The target was the sporulation protein YqfC, from Bacillota.

Target sequence: MSDRFLENYHGKHVLIEMEGNIKIKGYVEDYNFGEDFDEEYDSICIRVDEIEAISDTEMKNIGEVICIYENEIISIYEI

Starting antibody Fv, numbered sequentially along each chain: VH: EVQLQQSGPELVKPGASVKMSCKASGYTFTLHTMHWVKQKPGQGLEWIGYISTLDGSTKYNEKFKGKATLTSDKSSSTAYMELSSLTSEDSAVYYCARGHLMVYWGQGTLVTVSA VL: DIVMTQSPATLSVTPGDRVSLSCRASQSIQFMLHWYRQKSHESPRLLIKYASQLASGIPSRFSGSGSGSDFTLSINSVEPEDVGVYYCQNSGGYPRTFGSGTKLEIK

Structure prediction before any mutation:
């Protein structure tokens, strides 16, 4: 029963905050409606521009495209 | 239901160009990128690149820059790939696949380059 | 390019066997690895995303494990309909690259 909240960010540059003080700036290229995949959460696939994290060693290879589920997002807003 | 319907087989001469299509239905075309993959007969898969169906931006495998050109048309929900300066090395099945996870694939377009 | 190495090239089995297919990346791709199966004369089908997540509609006998550069696809009890070529795909770097495949066949 998704409200399709993440669809509003498709085609936009966003700043996403995730667990562990991870902040991702990027452009939303895909919006995946979770119900179409028998999944509980919607997701977005982001072309990453910047990643800011507490530990550089945990995030050093995330710089291209990553798909993130809605339940992994603490905050998201357009920039 | 999501469907990707690709254009029919092509028999072409060396040096020519071919433009194939991938018509999407069952979803909002602009919400998903479109990827293209090459498979030579009896061989594995080779990623060509993708296009953003929203803004038309592209990313190519370096091996296919100058060979493949990706475009799309929002009004017809169709993605296109053009292959130029064909040689026998271009004889293959070419697939379109939806989104960065490549969950949905078209049926493939067979291109045969023959003198 | 990130090279994806699959082994074995061919795996001949009896229905009911437990099998494991190996995929190794030439550098770390963390968990950014997908598995596809291609049946004869068909397009590929996504089986496993992000190393271990089962794709929609895929039977629970399939599972994936691994991270970094060493990945495994397991089939707990092979069925006759599982014949095909299995490809792993790097999604952690560009270009996206596939392994050469493992052909699974029934004796």

None of these binders was made or tested, so every structure and every effect on binding is a prediction.

## Candidate 1: heavy L31I

We begin in CDR-H1, where heavy Leu31 rested against the target's Glu7 and His10, and its backbone formed hydrogen bonds with His10 and Tyr31. Heavy L31I was predicted to be a large regression from the parent, our best design so far.

The candidate had no reliable pose to inspect. Isoleucine branches closer to the backbone than leucine does, so it may have crowded a stretch that needed to lie close to the target.

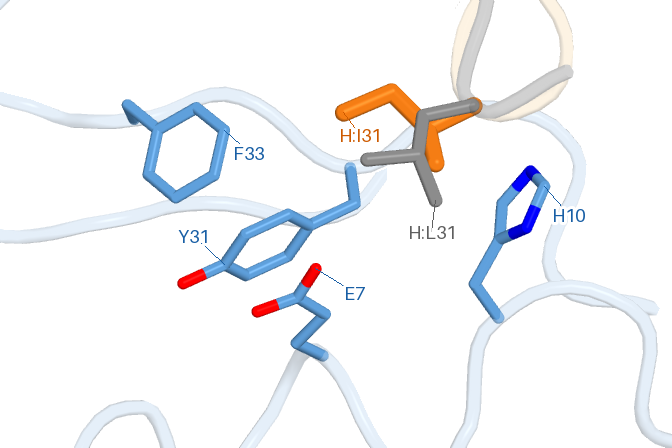
Heavy L31I beside target Glu7, His10, Tyr31 and Phe33, with the old side chain gray, the new one orange and the target's residues blue. Each close-up shows one of several predicted models, with close polar atoms joined by dashes; the text goes by what most predictions agree on, which may be fewer bonds.

## Candidate 2: heavy L54P

In CDR-H2, heavy Leu54 leaned on the target's His10. Applied to this binder, heavy L54P was predicted to be roughly neutral, and the parent stayed.

Proline reached target Gly11 and Tyr27 as well as His10, and heavy Asp55 gained a salt bridge to target Arg47. Farther away, though, heavy Leu101 and light Tyr50 both let go of target Cys67. The gains and losses may have cancelled.

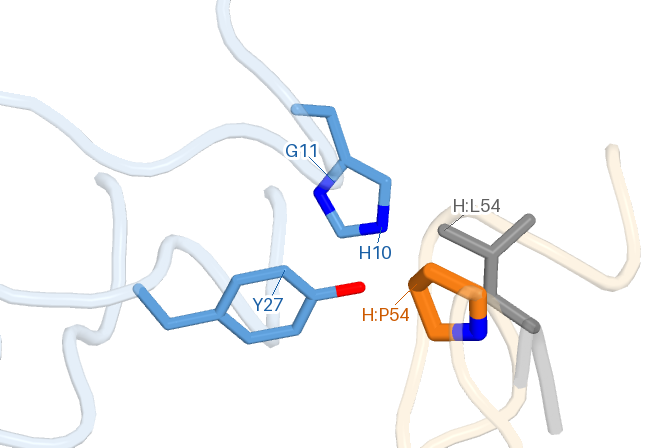
Heavy L54P with target His10, Gly11 and Tyr27.

## Candidate 3: heavy T33A

Back in CDR-H1, heavy Thr33 sat against the target's Glu29 and hydrogen-bonded to Asp30 through both side chain and backbone. Following heavy T33A, the binder was expected to bind far more weakly.

No convincing complex emerged. Alanine has no hydroxyl to offer a carboxylate, and losing that partner for Asp30 probably mattered.

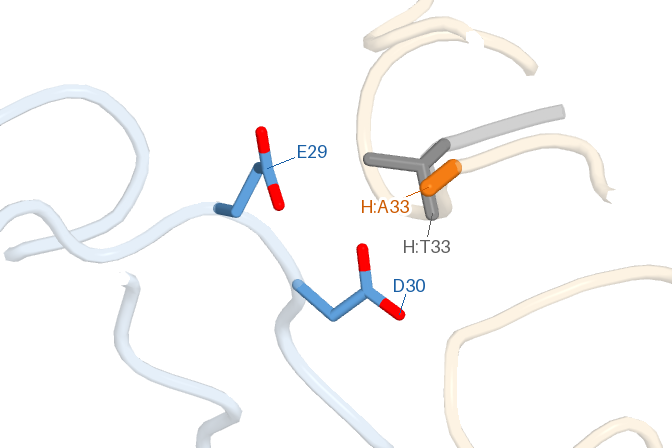
Heavy T33A with target Glu29 and Asp30.

## Candidate 4: light Y50F

Now to CDR-L2, where light Tyr50 lay against the target's Cys67 and made a hydrogen bond to its backbone. In terms of predicted binding, light Y50F was neither a gain nor a loss, and it was not kept.

Phenylalanine preserved the packing and gave up the hydrogen bond. So here, a hydroxyl appeared dispensable as long as the ring remained.

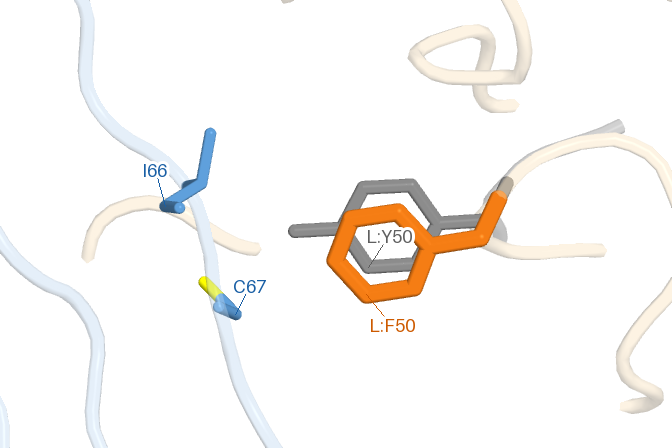
Light Y50F with target Ile66 and Cys67.

## Candidate 5: heavy T33N+G99R+V103Y+Y104W

This candidate combined heavy T33N+G99R+V103Y+Y104W. Thr33 had engaged the target's Glu29 and Asp30. In CDR-H3, Gly99 had only grazed target Asp30, while Val103 and Tyr104 had pressed against target Phe37. The computed verdict was a heavy loss.

The binder could not be placed with confidence. Every replacement was larger than the original, so crowding was plausible, as was the loss of the threonine hydroxyl. We cannot blame any single edit.

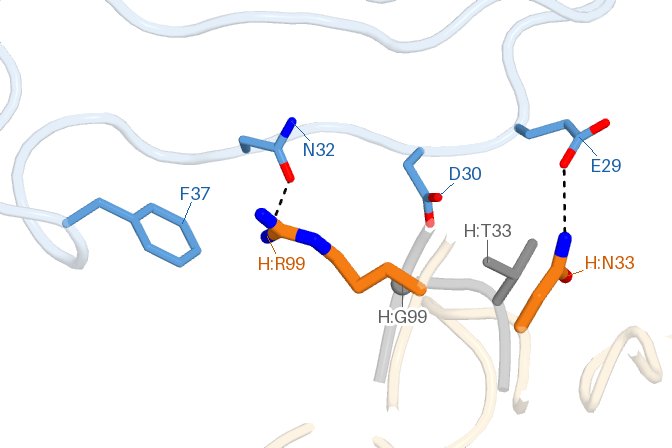
Heavy T33N+G99R with target Glu29, Asp30, Asn32 and Phe37.

## Candidate 6: heavy H100I

Heavy His100, in CDR-H3, did both polar and nonpolar work. It hydrogen-bonded to the target's Glu29, bound Asp30 through its own backbone, and nestled against Cys45 and Val65. Heavy H100I came out as a large predicted regression from the parent.

Its pose was too uncertain to interpret. Isoleucine could not have supplied the side-chain hydrogen bond, and its branched shape may have fitted poorly where a flat ring had been.

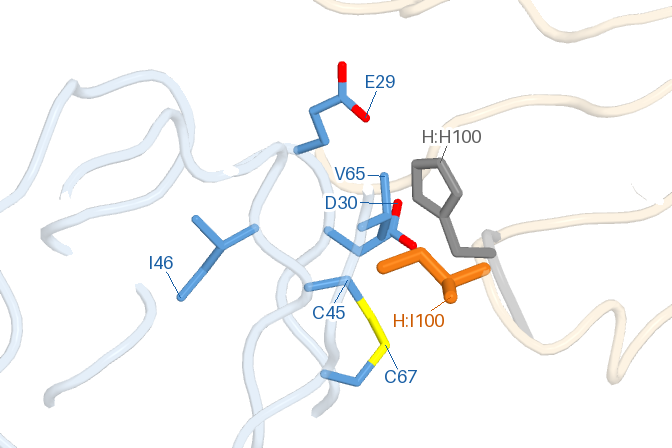
Heavy H100I laid onto the parent's pose, with target Glu29, Asp30, Cys45, Ile46, Val65 and Cys67.

## Candidate 7: heavy L54Y

We return to heavy Leu54 and its contact with the target's His10. Heavy L54Y was predicted to benefit binding, and this candidate became the parent.

Tyrosine covered both His10 and Gly11. Glycine leaves the backbone exposed, and a broad ring may lie well across such a surface. Proline had also reached Gly11, but tyrosine did so without giving up the Cys67 contacts.

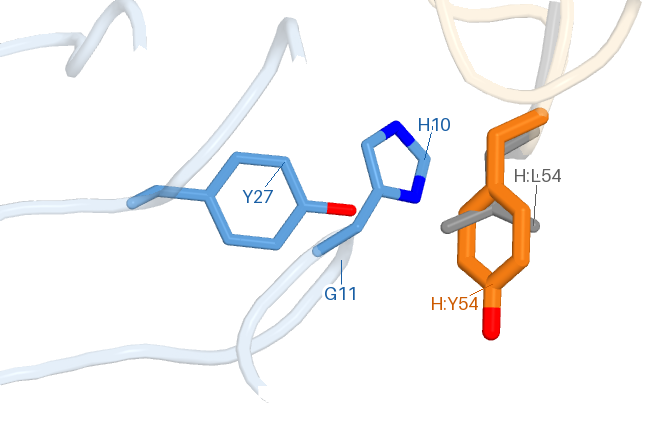
Heavy L54Y with target His10, Gly11 and Tyr27.

## Candidate 8: heavy Y104R

In the new parent, heavy Tyr104 touched the target's Phe37 and hydrogen-bonded to the backbone of Asp36. After heavy Y104R, modelled binding was weaker, so the edit was dropped.

Arginine found no lasting partner, although heavy His100 gained packing against target Glu29. You might expect a positive charge to suit this acidic loop, but nearby acids did not guarantee a salt bridge.

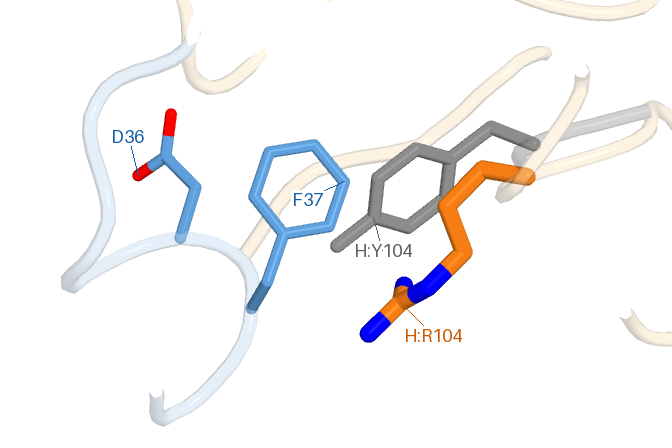
Heavy Y104R with target Asp36 and Phe37.

## Candidate 9: heavy H100Y

Recall that heavy His100 bridged the target's Glu29 and Asp30 with Cys45 and Val65. For predicted binding, heavy H100Y was a step backward from the parent.

Tyrosine kept the backbone bond and the packing, and extended to target Cys67, but the hydrogen bond to Glu29 disappeared. Its neighbors shifted too. Heavy Arg98 gained a salt bridge to target Asp36, while heavy Leu31, His32 and Leu101 lost packing against target Tyr31, Asn32 and Cys67, respectively. Taken with the isoleucine result, this suggested a site suited to a compact ring that could bond to Glu29.

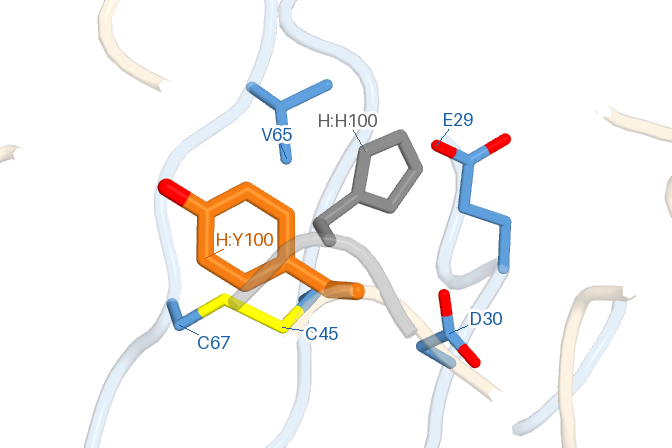
Heavy H100Y with target Glu29, Asp30, Cys45, Val65 and Cys67.

## Candidate 10: heavy Y54M

Heavy Tyr54 spanned the target's His10 and Gly11, and heavy Y54M exchanged its ring for a flexible chain. The predicted verdict was a large loss.

Methionine touched only His10. Heavy Asp55 also lost its hydrogen bond to target Tyr27, and heavy Tyr104 left target Phe37. Leucine had missed Gly11 too, so these wider losses may help explain the size of the drop.

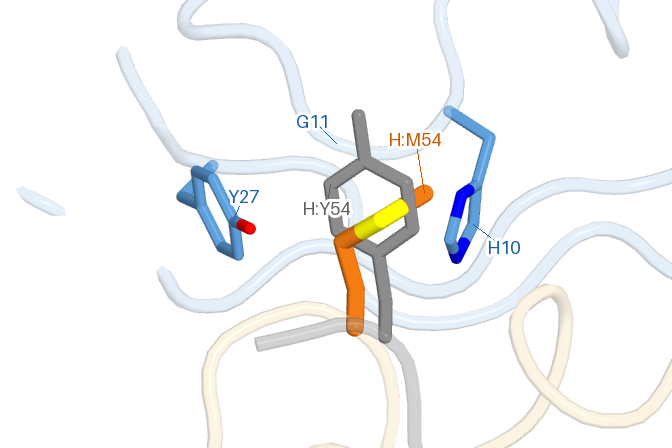
Heavy Y54M with target His10, Gly11 and Tyr27.

## Candidate 11: heavy Y50E

Heavy Tyr50, in CDR-H2, both lay against and hydrogen-bonded to the target's Glu29. Heavy Y50E gave essentially no predicted change from the parent and was not carried forward.

Glutamate formed a salt bridge with target Arg47, but sat close to the like charge of Glu29. Among other shifts, light Tyr94 gained a hydrogen bond to Arg47, heavy Lys59 came near that same positive charge, and heavy Asp55 lost its bond to target Tyr27. Attraction and repulsion probably offset each other.

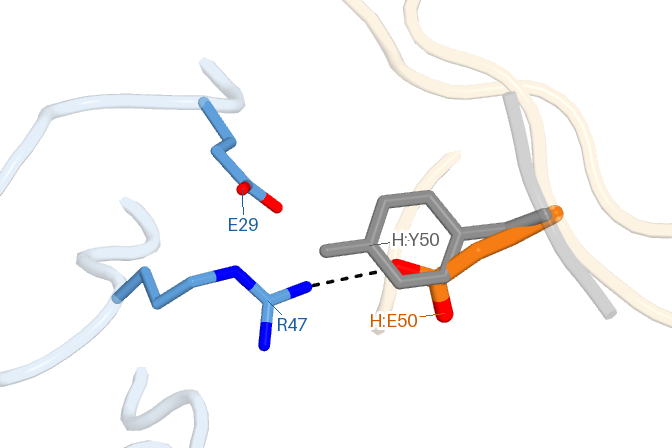
Heavy Y50E with target Glu29 and Arg47.

## Candidate 12: heavy D55E

Along the same loop, heavy Asp55 hydrogen-bonded to the target's Tyr27. Lengthening it with heavy D55E was predicted to be about neutral, leaving the parent in place.

Glutamate kept that bond, added packing against Tyr27 and reached target Arg47 for a salt bridge. But it also approached target Glu29, which may again have cancelled the benefit.

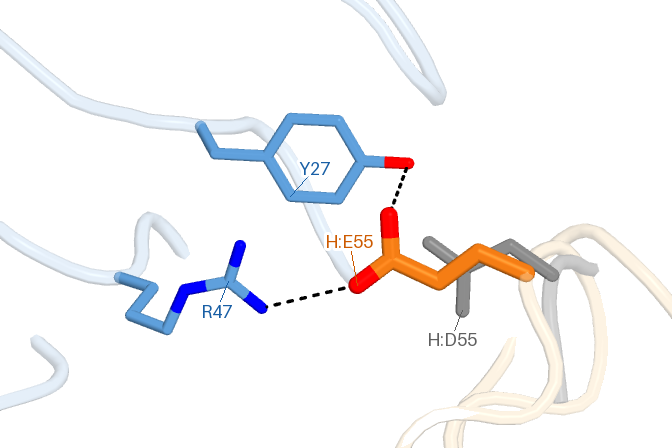
Heavy D55E with target Tyr27 and Arg47.

## Candidate 13: heavy Y104A

Consider heavy Tyr104 again, with its contacts to the target's Asp36 and Phe37. Following heavy Y104A, the binder was expected to bind about as strongly as before, and tyrosine was retained.

Alanine made no persistent contact, so the tyrosine's interactions apparently contributed little. Arginine's setback therefore more likely came from introducing a long, charged side chain than from removing the ring.

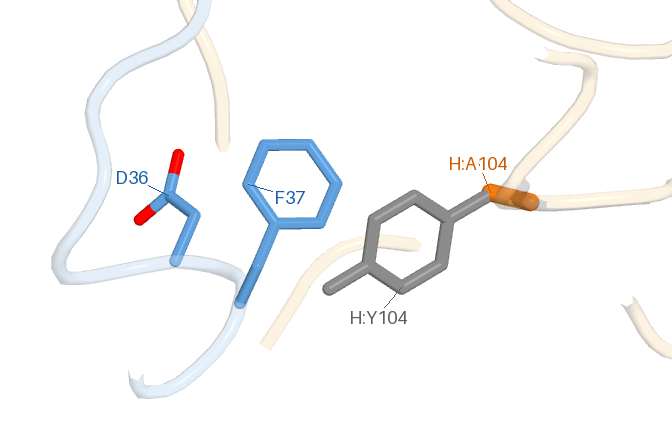
Heavy Y104A with target Asp36 and Phe37.

## Candidate 14: heavy S52N

Heavy Ser52, in CDR-H2, had no consistent contact with the target. In terms of computed binding, heavy S52N was an improvement, and it joined Tyr54 in the new parent.

Asparagine only brushed target Tyr27 and Glu29. It might have steadied the loop, but the contacts did not explain the gain.

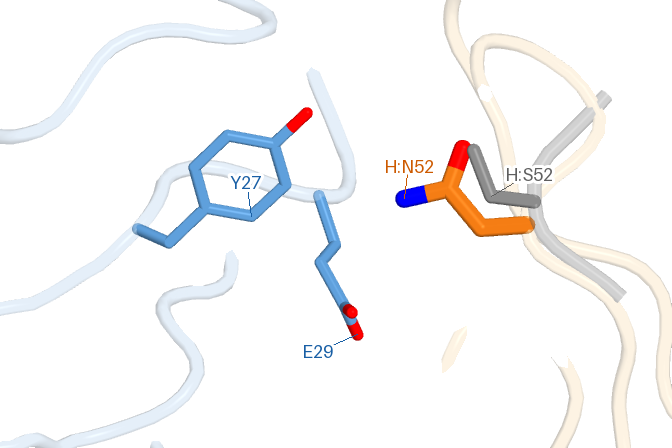
Heavy S52N with target Tyr27 and Glu29.

## Candidate 15: light Q30N+G93T+Y94F+R96Y

This candidate carried light Q30N+G93T+Y94F+R96Y. In the parent, Gln30 of CDR-L1 skimmed the target's Lys60 and Asn61. In CDR-L3, Gly93 grazed target Glu64, Tyr94 rested against it, and Arg96 only just reached target Val65. The predicted verdict was a gain, and the whole set was kept.

Light Asn30 lay against target Glu58 and hydrogen-bonded to its backbone. Light Phe94 settled against target Arg47, Glu64 and Val65, and its backbone bonded to Glu64. Light Thr93 and Tyr96 remained marginal contacts. Elsewhere, light Phe31 gained packing against target Met59 and Ile62, and heavy Tyr50 bonded to Arg47. A closer fit along this edge probably helped, though no edit was isolated.

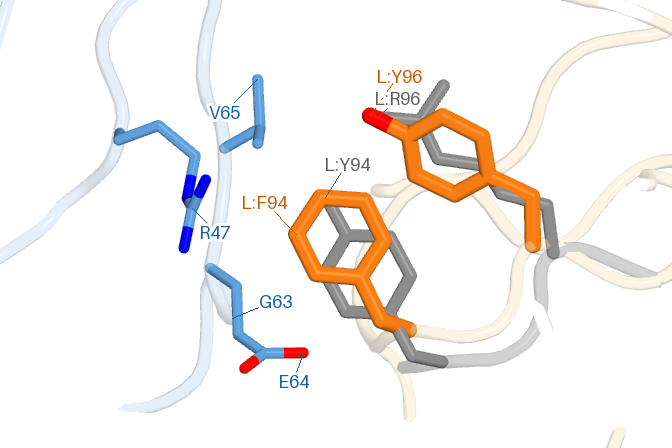
Light Y94F+R96Y with target Arg47, Gly63, Glu64 and Val65.

## The resulting design

The best design combined heavy L54Y+S52N with light Q30N+G93T+Y94F+R96Y. It was predicted to bind far better than the start, with a confidently modelled interface.

Final sequence: VH: EVQLQQSGPELVKPGASVKMSCKASGYTFTLHTMHWVKQKPGQGLEWIGYINTYDGSTKYNEKFKGKATLTSDKSSSTAYMELSSLTSEDSAVYYCARGHLMVYWGQGTLVTVSA VL: DIVMTQSPATLSVTPGDRVSLSCRASQSINFMLHWYRQKSHESPRLLIKYASQLASGIPSRFSGSGSGSDFTLSINSVEPEDVGVYYCQNSGTFPYTFGSGTKLEIK

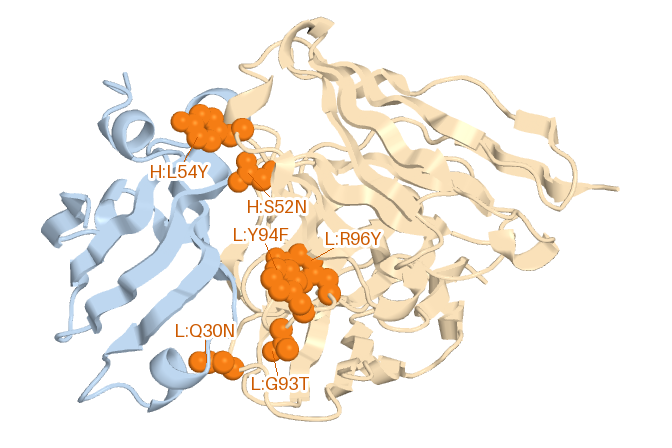
The whole final complex, with the target pale blue, the binder pale orange and the side chains that differ from the start as orange spheres.

So what did this target want? The predictions favored a close fit to its Glu29–Tyr31 strand, with leucine at heavy 31, a hydroxyl-bearing threonine at heavy 33 and a compact, hydrogen-bonding histidine at heavy 100. They favored tyrosine's broad ring at heavy 54, over target His10 and Gly11, and asparagine at heavy 52. On the light chain, they favored the edited set as a whole, with Asn30 and Phe94 meeting the target's Glu58–Val65 stretch. Either aromatic ring tried at light 50 served against target Cys67, and heavy 104 tolerated alanine.

The predictions argued against isoleucine at heavy 31 or 100, tyrosine at heavy 100, alanine at heavy 33, methionine at heavy 54, arginine at heavy 104, and enlarging heavy 33 and several CDR-H3 residues together. Reaching for target Arg47 with an acid brought no predicted benefit when that acid also landed beside Glu29.